# Editing a nanobody against an Alphaproteobacteria helix-turn-helix transcriptional regulator

Target sequence: MVPVQSKMARAGLGLQVVQVAKLAKVAHTTILRFERGEELKPRTVEAIQRAYEAAGIEFLNGDGPGVRLTR

Starting nanobody, numbered sequentially along the chain: QVQLVESGGGLVQAGGSLRLSCTASGYTSGIYKLAWYRQAPGKERELVAAIFSRGALLYADSVKGRFTISRDNTKNTVSLQMDSLKPEDTAVYYCNARNWDSRRREILEFWGQGTQVTVSS

A model of the two together, with the target as the first chain:
């Protein structure tokens, strides 16, 4: 998962940064730092990615970064 | 279109319980998020709880541990069990749905009419 995909996923789910942070069990500043392009520890990025996936996001890693809303 | 109908509101003493119910009808196959919001007099509408298509749950800090959101997909019903109610929980509670309409290529958002919950001390 890359920073732009986190922005896409949040928009698709209709969630604010604080709400994503609650789902991922991280500080909201951690989401802000990641989306600004700061390198985080791999475990932290994975926790955020798993929170989005549990909320129904599928990450797409083909020719460009994307997300899919699952039903 | 999606229609949302809430029920289960009312007057209750502090420490008591209520169960809100919301039934979705119409084109419900694209619903990927169901939520409860509330609005108290003089305050902005706030998210209380949400349930997502893959079962993830989100709660406001003020209700965590006291409220439980659940969904019955066979009846297109989302419920909010509200326990240990406090006077500050007094508000109009709204059911909310986000729906992906693949033909329109749009995310559509729907709201119920709201149900009053009043908690007396």
């Amino acid at each position: 998962m890359v920073p732009v995909q986190s922005k896409m996923a949040r928009a698709g789910l209709g969630l604010q940064v604080v709400q994503v942070a609650k789902l991922a069990k991280v500080a909201h500043t951690t989401i802000l730092r990641f989306e600004r392009g700061e390198e985080l520890k791999p475990r932290t990025v994975e926790a955020i990615q798993r929170a989005y996936e549990a909320a129904g996001i599928e990450f797409l890693n083909g020719d460009g970064p994307g997300v899919r809303l699952t039903r | 279109q999606v229609q949302l109908v809430e029920s289960g509101g009312g007057l209750v003493q502090a420490g008591g319980s209520l169960r809100l119910s919301c039934t979705a009808s119409g084109y419900t196959s694209g619903i990927y998020k169901l939520a409860w919001y509330r609005q108290a007099p003089g305050k902005e509408r706030e998210l209380v709880a949400a349930i997502f298509s893959r079962g993830a749950l989100l709660y406001a800090d003020s209700v965590k541990g006291r409220f439980t959101i659940s969904r019955d997909n066979t009846k297109n019903t989302v419920s909010l069990q509200m326990d240990s109610l406090k006077p500050e929980d007094t508000a109009v509670y709204y059911c909310n749905a986000r729906n992906w309409d693949s033909r329109r290529r749009e995310i559509l958002e729907f709201w119920g009419q709201g149900t009053q919950v009043t908690v007396s001390s």

Every structure and binding outcome here is computed, not measured.

## Variant 1

Problem: Binder G55 in CDR2 grazes target A54, while N99 in CDR3 has no lasting contact. Would G55->D with N99->R be predicted to mature affinity?

Solution: No, predicted affinity erodes, and no reliable pose emerges. Position 55 may need glycine's flexibility, or the new charges may fit poorly. The starting nanobody remains the working design, which changes only when a variant beats it.

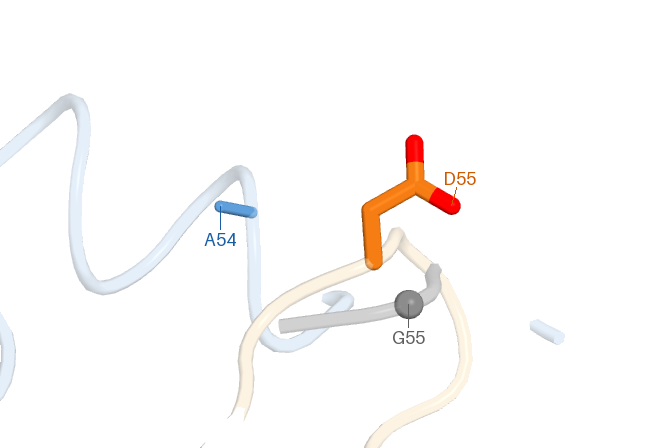
G55->D near target A54, with the old side chain gray, the new one orange and target residues blue. The close-ups each come from a single predicted structure, whose polar contacts are dashed; the description keeps to bonds found in a majority of the models.

## Variant 2

Problem: In CDR2, A56 rests on target A54 and A55, and L58 on target Q19, K22 and L23. Do A56->L and L58->W hurt predicted binding?

Solution: No, it is essentially unchanged, so neither is kept. Binder L56 additionally reaches target L23, W58 adds a hydrogen bond to the target Q19 backbone, and Y32 and R98 gain contacts with target G12. The larger side chains fit, but extra contacts bring no clear benefit here.

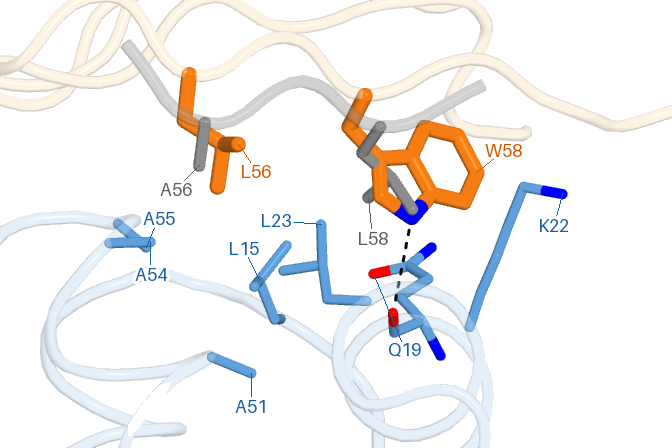
L58->W and A56->L beside target Q19, K22, L23, A54 and A55.

## Variant 3

Problem: CDR2's R54 lies against target A54, G56 and T70, hydrogen bonding to T70. CDR3's R98 touches target G14. Is a variant with R54->Y and R98->M predicted to outperform the working design?

Solution: No, it underperforms, and its placement is uncertain. Either arginine's long, hydrogen-bonding side chain may be hard to replace.

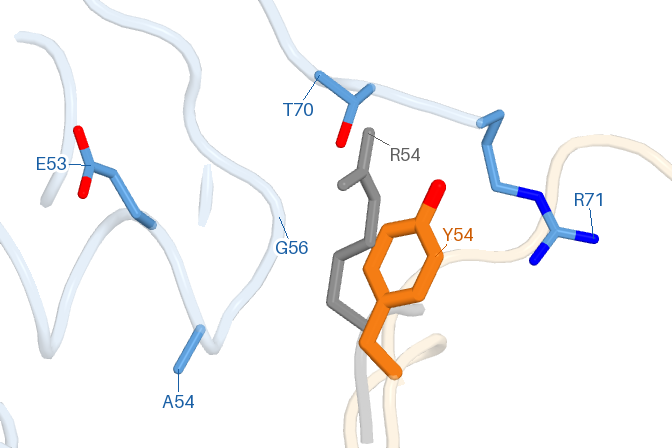
R54->Y among target A54, G56, T70 and R71.

## Variant 4

Problem: CDR1's Y32 hydrogen bonds to the target G12 backbone and touches target L69. In CDR2, F52 covers target L13, L15 and A55, L57 grazes target L23, and L58 meets target Q19, K22 and L23. Would Y32->H, F52->D, L57->T and L58->I count as affinity-maturing in the model?

Solution: No, predicted affinity erodes sharply, with no dependable pose. Placing aspartate against a nonpolar patch is a plausible cause, though any of the edits could contribute.

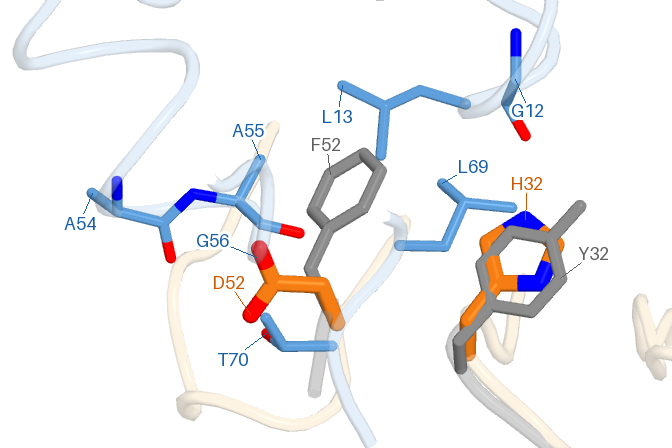
Y32->H and F52->D, overlaid on the earlier pose, near target G12, L13, A55 and L69.

## Variant 5

Problem: In CDR1, S29 and G30 skim target R71, and K33 hydrogen bonds to the backbone of target L13 and G14. Binder R98 also touches that glycine. Do S29->D, G30->Q, K33->Y and R98->I hurt predicted binding?

Solution: Yes, badly, and the model finds no convincing complex. Exposed backbone oxygens suit lysine and arginine, so removing both may leave this target segment poorly held.

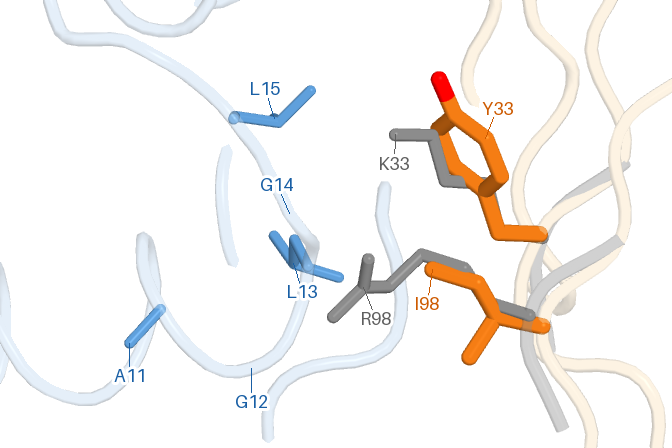
R98->I and K33->Y, overlaid on the earlier pose, beside target G12, L13 and G14.

## Variant 6

Problem: Binder L58 sits on target Q19, K22 and L23, and its neighbor Y59 brushes the same lysine. Is the L58->E, Y59->R variant expected to bind better than the working design?

Solution: No, it falls far behind and lacks a reliable pose. Glutamate might seem a match for target K22, but position 58 probably needs to cover the helix's nonpolar surface. The added arginine could also repel that lysine.

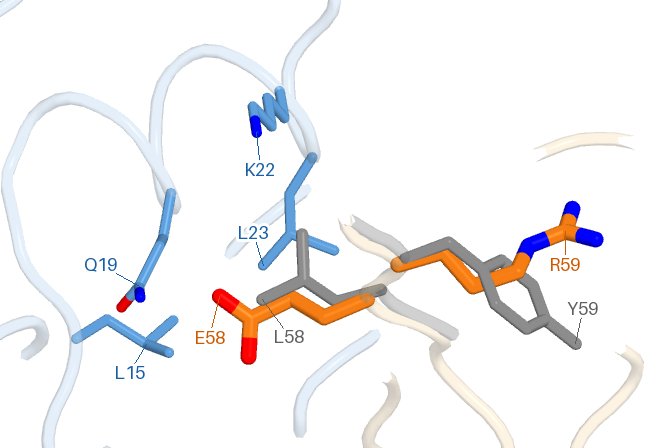
L58->E and Y59->R, overlaid on the earlier pose, facing target Q19, K22 and L23.

## Variant 7

Problem: CDR1's I31 has no stable target contact. CDR2's S53 hydrogen bonds to the target T70 backbone and leans on target R71. Would I31->F with S53->G be predicted to mature affinity?

Solution: Yes, predicted affinity improves, and this becomes the working design. Binder F31 still makes no steady contact, and G53 only grazes target R71. The gains lie in CDR3: N99 hydrogen bonds to target R71, W100 stacks against it, and R98 bonds to the target G12 backbone. The edits may act indirectly by letting the loops settle differently.

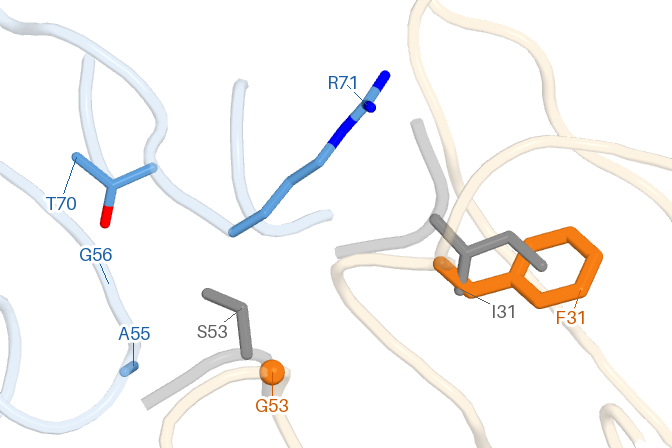
S53->G and I31->F with target A55, T70 and R71.

## Variant 8

Problem: Binder F52 covers target L13, L15 and A55, while N99 now hydrogen bonds to target R71. Do F52->L and N99->D hurt predicted binding?

Solution: No, they help, and both enter the working design. Binder D99 forms a salt bridge with target R71, L52 touches target L23 and A55, and G53 gains a backbone-to-backbone hydrogen bond with target A55. Charge pairing and a closer seat for CDR2 are both plausible contributors.

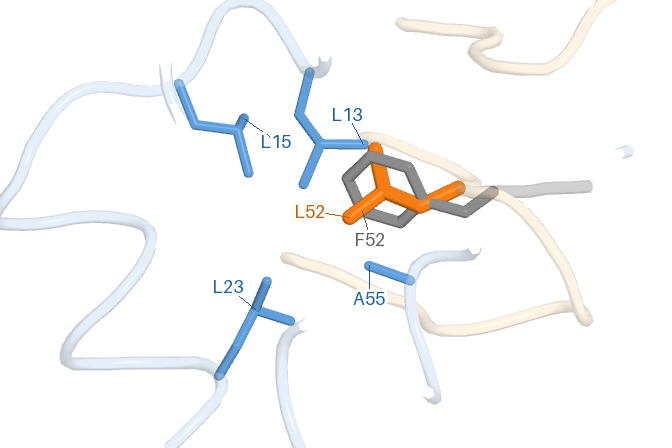
F52->L among target L13, L15, L23 and A55.

## Variant 9

Problem: Binder G30 hydrogen bonds through its backbone to target R71. Binder Y32 bonds to the target G12 backbone and lies on target L13 and L69. Does a G30->S, Y32->L variant outperform the working design in predicted binding?

Solution: No, it underperforms. Binder S30 retains its bond, and L32 still touches both leucines but cannot bond to target G12. Binder S29 also loses a hydrogen bond to target R71, and I107 leaves target L69. Added packing by binder R54 and R98 apparently fails to compensate.

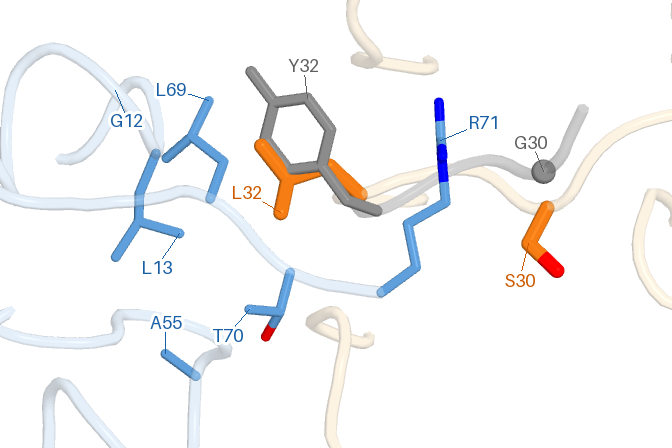
Y32->L and G30->S near target G12, L13, L69 and R71.

## Variant 10

Problem: Binder Y32 and K33 together hydrogen bond to the backbone of target G12, L13 and G14, with Y32 also covering target L13 and L69. Would Y32->A with K33->L be considered affinity-maturing in the model?

Solution: No, predicted affinity drops steeply. Binder A32 touches target L69, and L33 touches target L13 and L69, but their hydrogen bonds are gone. Binder W100 also leaves target T70 and R71. Despite new bonds from binder Y37 and Y59, nonpolar contact seems a poor substitute here.

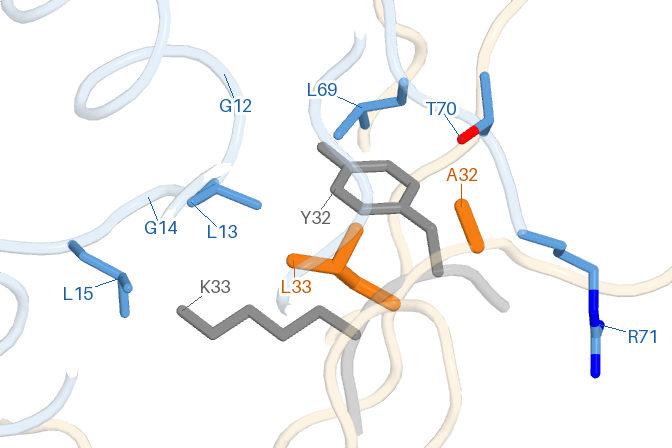
Y32->A and K33->L beside target G12, L13, G14 and L69.

## Variant 11

Problem: Binder G30 and G53 make backbone hydrogen bonds with target R71 and A55, respectively. Binder R98 bonds to the backbone of target A11 and G12, and D99 pairs with target R71. Do G30->A, G53->A, R98->S and D99->L hurt predicted binding?

Solution: Yes, severely, and no trustworthy pose remains. Neither serine nor leucine preserves the charged CDR3 groups, and the alanines may restrict the loops. Their separate costs are unknown.

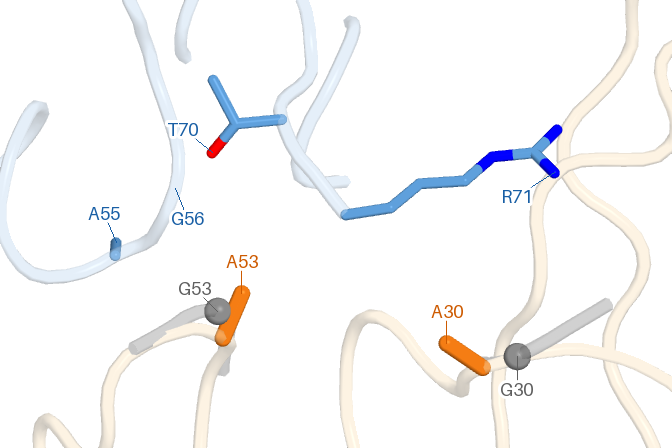
G53->A and G30->A near target A55, T70 and R71.

## Variant 12

Problem: In CDR3, R98 bonds to the backbone of target A11 and G12, and I107 rests on target L69. Is the R98->L, I107->Y variant predicted to outperform the working design?

Solution: No, it underperforms. Binder L98 only packs against target L13. Binder Y107 keeps the L69 contact and bonds to the target G12 backbone, while Y32 loses that bond and W100 leaves target L69 and T70. The new tyrosine may displace an existing partner without making up for the arginine.

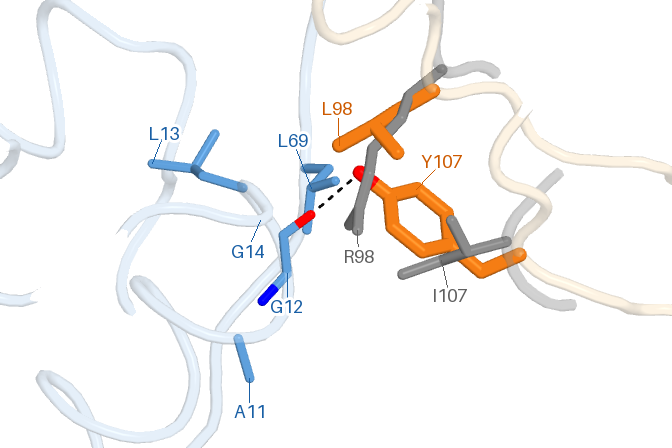
R98->L and I107->Y around target A11, G12, L13 and L69.

## Variant 13

Problem: Binder Y32 bonds to the target G12 backbone and covers target L13 and L69. In CDR2, L52 touches target L23 and A55, A56 touches target A54, and L58 spans target L15, Q19, K22 and L23. Would Y32->F, L52->A, A56->N and L58->F be expected to mature affinity?

Solution: No, predicted affinity erodes greatly, and the pose is unresolved. Losing tyrosine's hydroxyl and making CDR2's contact surface less hydrophobic could both matter.

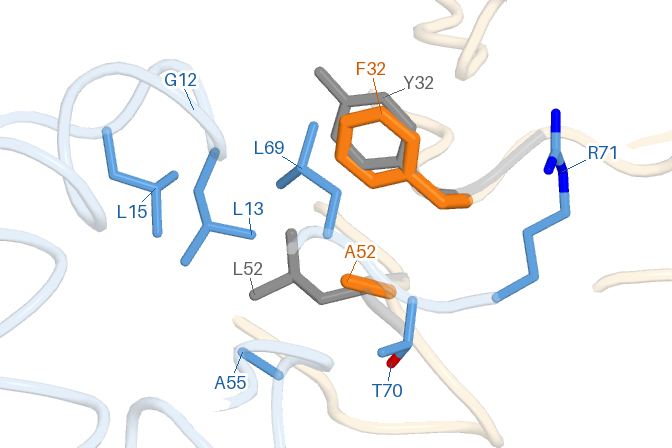
Y32->F and L52->A, overlaid on the earlier pose, near target G12, L13, A55 and L69.

## Variant 14

Problem: Binder G53 bonds backbone to backbone with target A55, and L58 covers target L15, Q19, K22 and L23. Do G53->L and L58->G hurt modelled binding?

Solution: Yes, heavily, with no credible docking. Leucine may crowd a close backbone approach, while glycine leaves no side chain to cover the target helix.

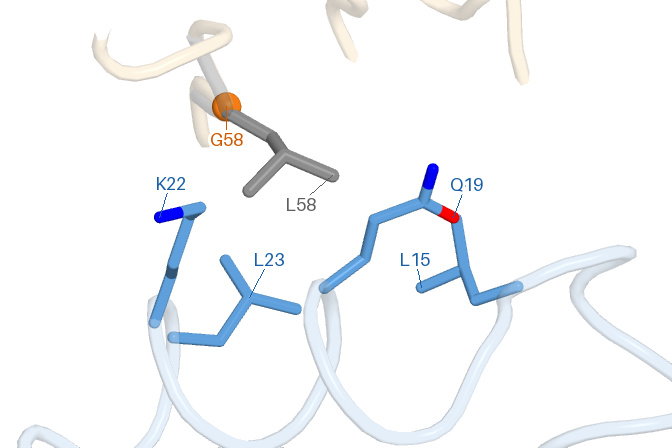
L58->G, overlaid on the earlier pose, opposite target L15, Q19, K22 and L23.

## Variant 15

Problem: Binder L52 touches target L23 and A55, L58 covers target L15, Q19, K22 and L23, and Y59 skims target K22. Binder R98 bonds to the backbone of target A11 and G12. Is a variant with L52->H, L58->R, Y59->W and R98->V predicted to beat the working design?

Solution: No, it does much worse and cannot be placed reliably. Likely liabilities include polar groups on a nonpolar patch, positive charge beside target K22, and valine's lack of a hydrogen-bonding side chain.

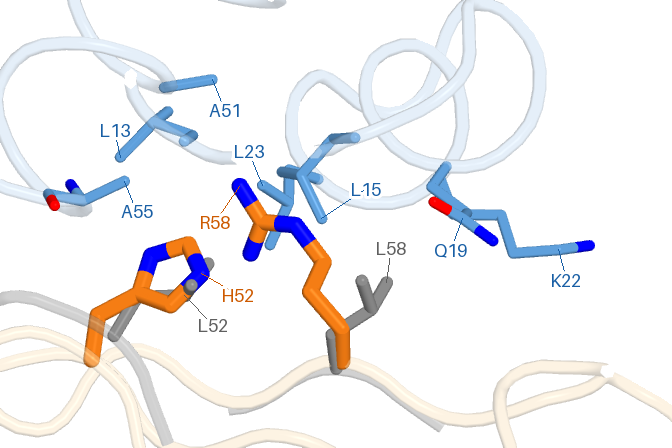
L52->H and L58->R, overlaid on the earlier pose, near target L15, K22, L23 and A55.

## Variant 16

Problem: Binder R98 bonds to the backbone of target A11 and G12, while W100 lies across target L69, T70 and R71. Would R98->V with W100->Q mature affinity in the model?

Solution: No, predicted affinity falls sharply. Binder V98 merely grazes target G12 and L69, and Q100 hardly reaches target R71. Binder Y32 trades its G12 bond for packing on target T70 and R71. The smaller side chains probably leave CDR3 with little grip.

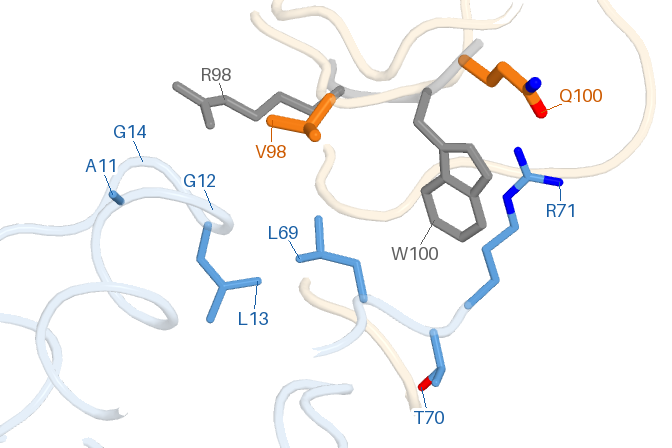
R98->V and W100->Q with target A11, G12, L69, T70 and R71.

## Variant 17

Problem: Binder A56 touches target A54, L58 covers target L15, Q19, K22 and L23, Y59 brushes target K22, and I107 rests on target L69. Do A56->L, L58->W, Y59->I and I107->V hurt predicted binding?

Solution: No, they help, and all join the working design. Binder L56 spans target L23, A54 and A55, while L52 leaves target L23. Binder W58 packs along the helix and bonds to the target Q19 backbone, I59's backbone bonds to target K22, and V107 only grazes target L69. The edits at 56 and 58 were neutral in variant 2, so the gain may depend on their companions or on the edits adopted since.

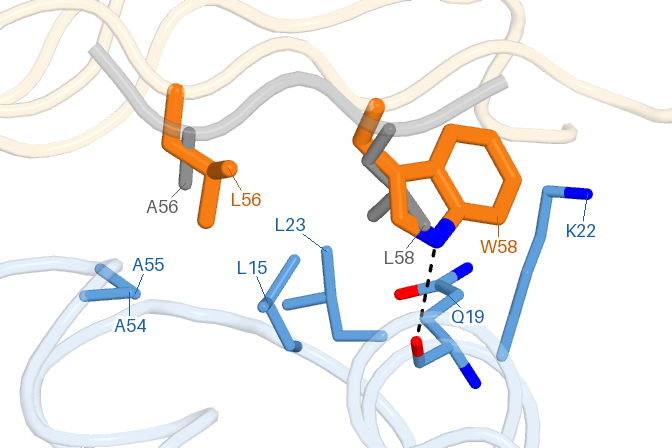
L58->W and A56->L against target Q19, K22, L23, A54 and A55.

## Variant 18

Problem: Binder Y32 bonds to the target G12 backbone and touches target L69. Binder R98 bonds to the backbone of target A11 and G12 and touches target L13. Is the Y32->K, R98->L variant expected to outperform the working design?

Solution: No, it trails by a wide margin. Binder L98 keeps only the L13 contact, and K32 lies against target R71. Binder G30, D99 and W100 all lose their hold on that arginine, although W100 gains a bond to the target T70 backbone. Lost backbone bonds and repulsion between like charges may both contribute.

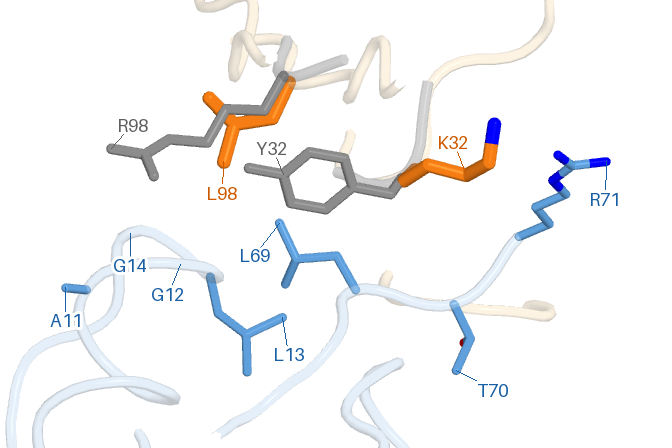
R98->L and Y32->K near target A11, G12, L13 and R71.

## Variant 19

Problem: Binder W58 covers target Q19, K22 and L23 and bonds to the Q19 backbone. Binder D99 forms a salt bridge with target R71. Would W58->L with D99->S be predicted to mature affinity?

Solution: No, predicted affinity erodes markedly. Binder L58 retains the packing without the bond, and S99 has no lasting contact. Binder G30 loses target R71, and W100 loses target L69 and T70. Since leucine served at 58 in earlier working designs, the missing salt bridge is the likelier cause, though it is not tested alone.

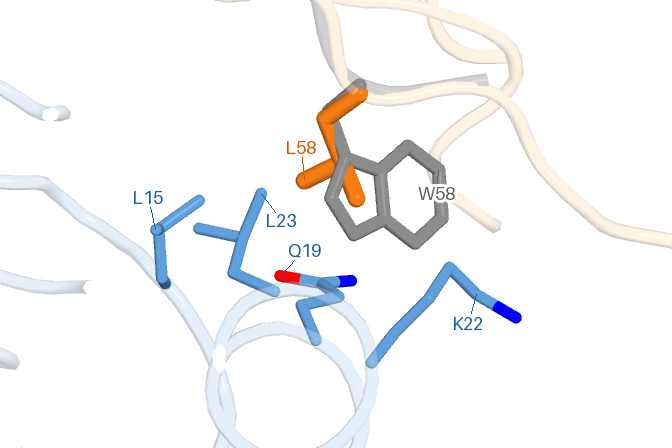
W58->L beside target L15, Q19, K22 and L23.

## What this target wants from a binder

The best design overall is variant 17: QVQLVESGGGLVQAGGSLRLSCTASGYTSGFYKLAWYRQAPGKERELVAAILGRGLLWIADSVKGRFTISRDNTKNTVSLQMDSLKPEDTAVYYCNARDWDSRRREVLEFWGQGTQVTVSS

It carries I31->F, F52->L, S53->G, A56->L, L58->W, Y59->I, N99->D and I107->V. It is predicted to bind far better than the starting nanobody, with a confidently modelled interface.

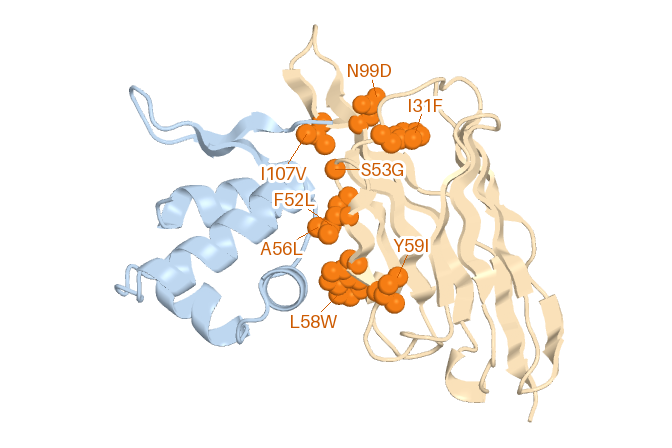
The final complex, with the target pale blue, the binder pale orange and side chains that differ from the start as orange spheres.

Along the backbone of target A11 to G14, the predictions favor long hydrogen-bond donors: binder Y32, K33 and R98. Every variant replacing one of these fares worse, although always alongside other edits.

Against target Q19, K22, L23, A54 and A55, they favor hydrophobic CDR2 side chains: leucine at 52 and 56, and tryptophan at 58. Glycine at 53 appears to allow close backbone pairing. At the edge, binder L47 touches target Q19, while D61 and the I59 backbone engage target K22.

At the target's L69 to R71 tail, they favor aspartate at binder 99 to pair with the arginine and a broad aromatic ring at 100, supported by the G30 backbone.

The predictions argue against charged side chains at binder 52 or 58, bulk at 53, positive charge near target R71, and trading hydrogen bonds to the target backbone for nonpolar contact alone.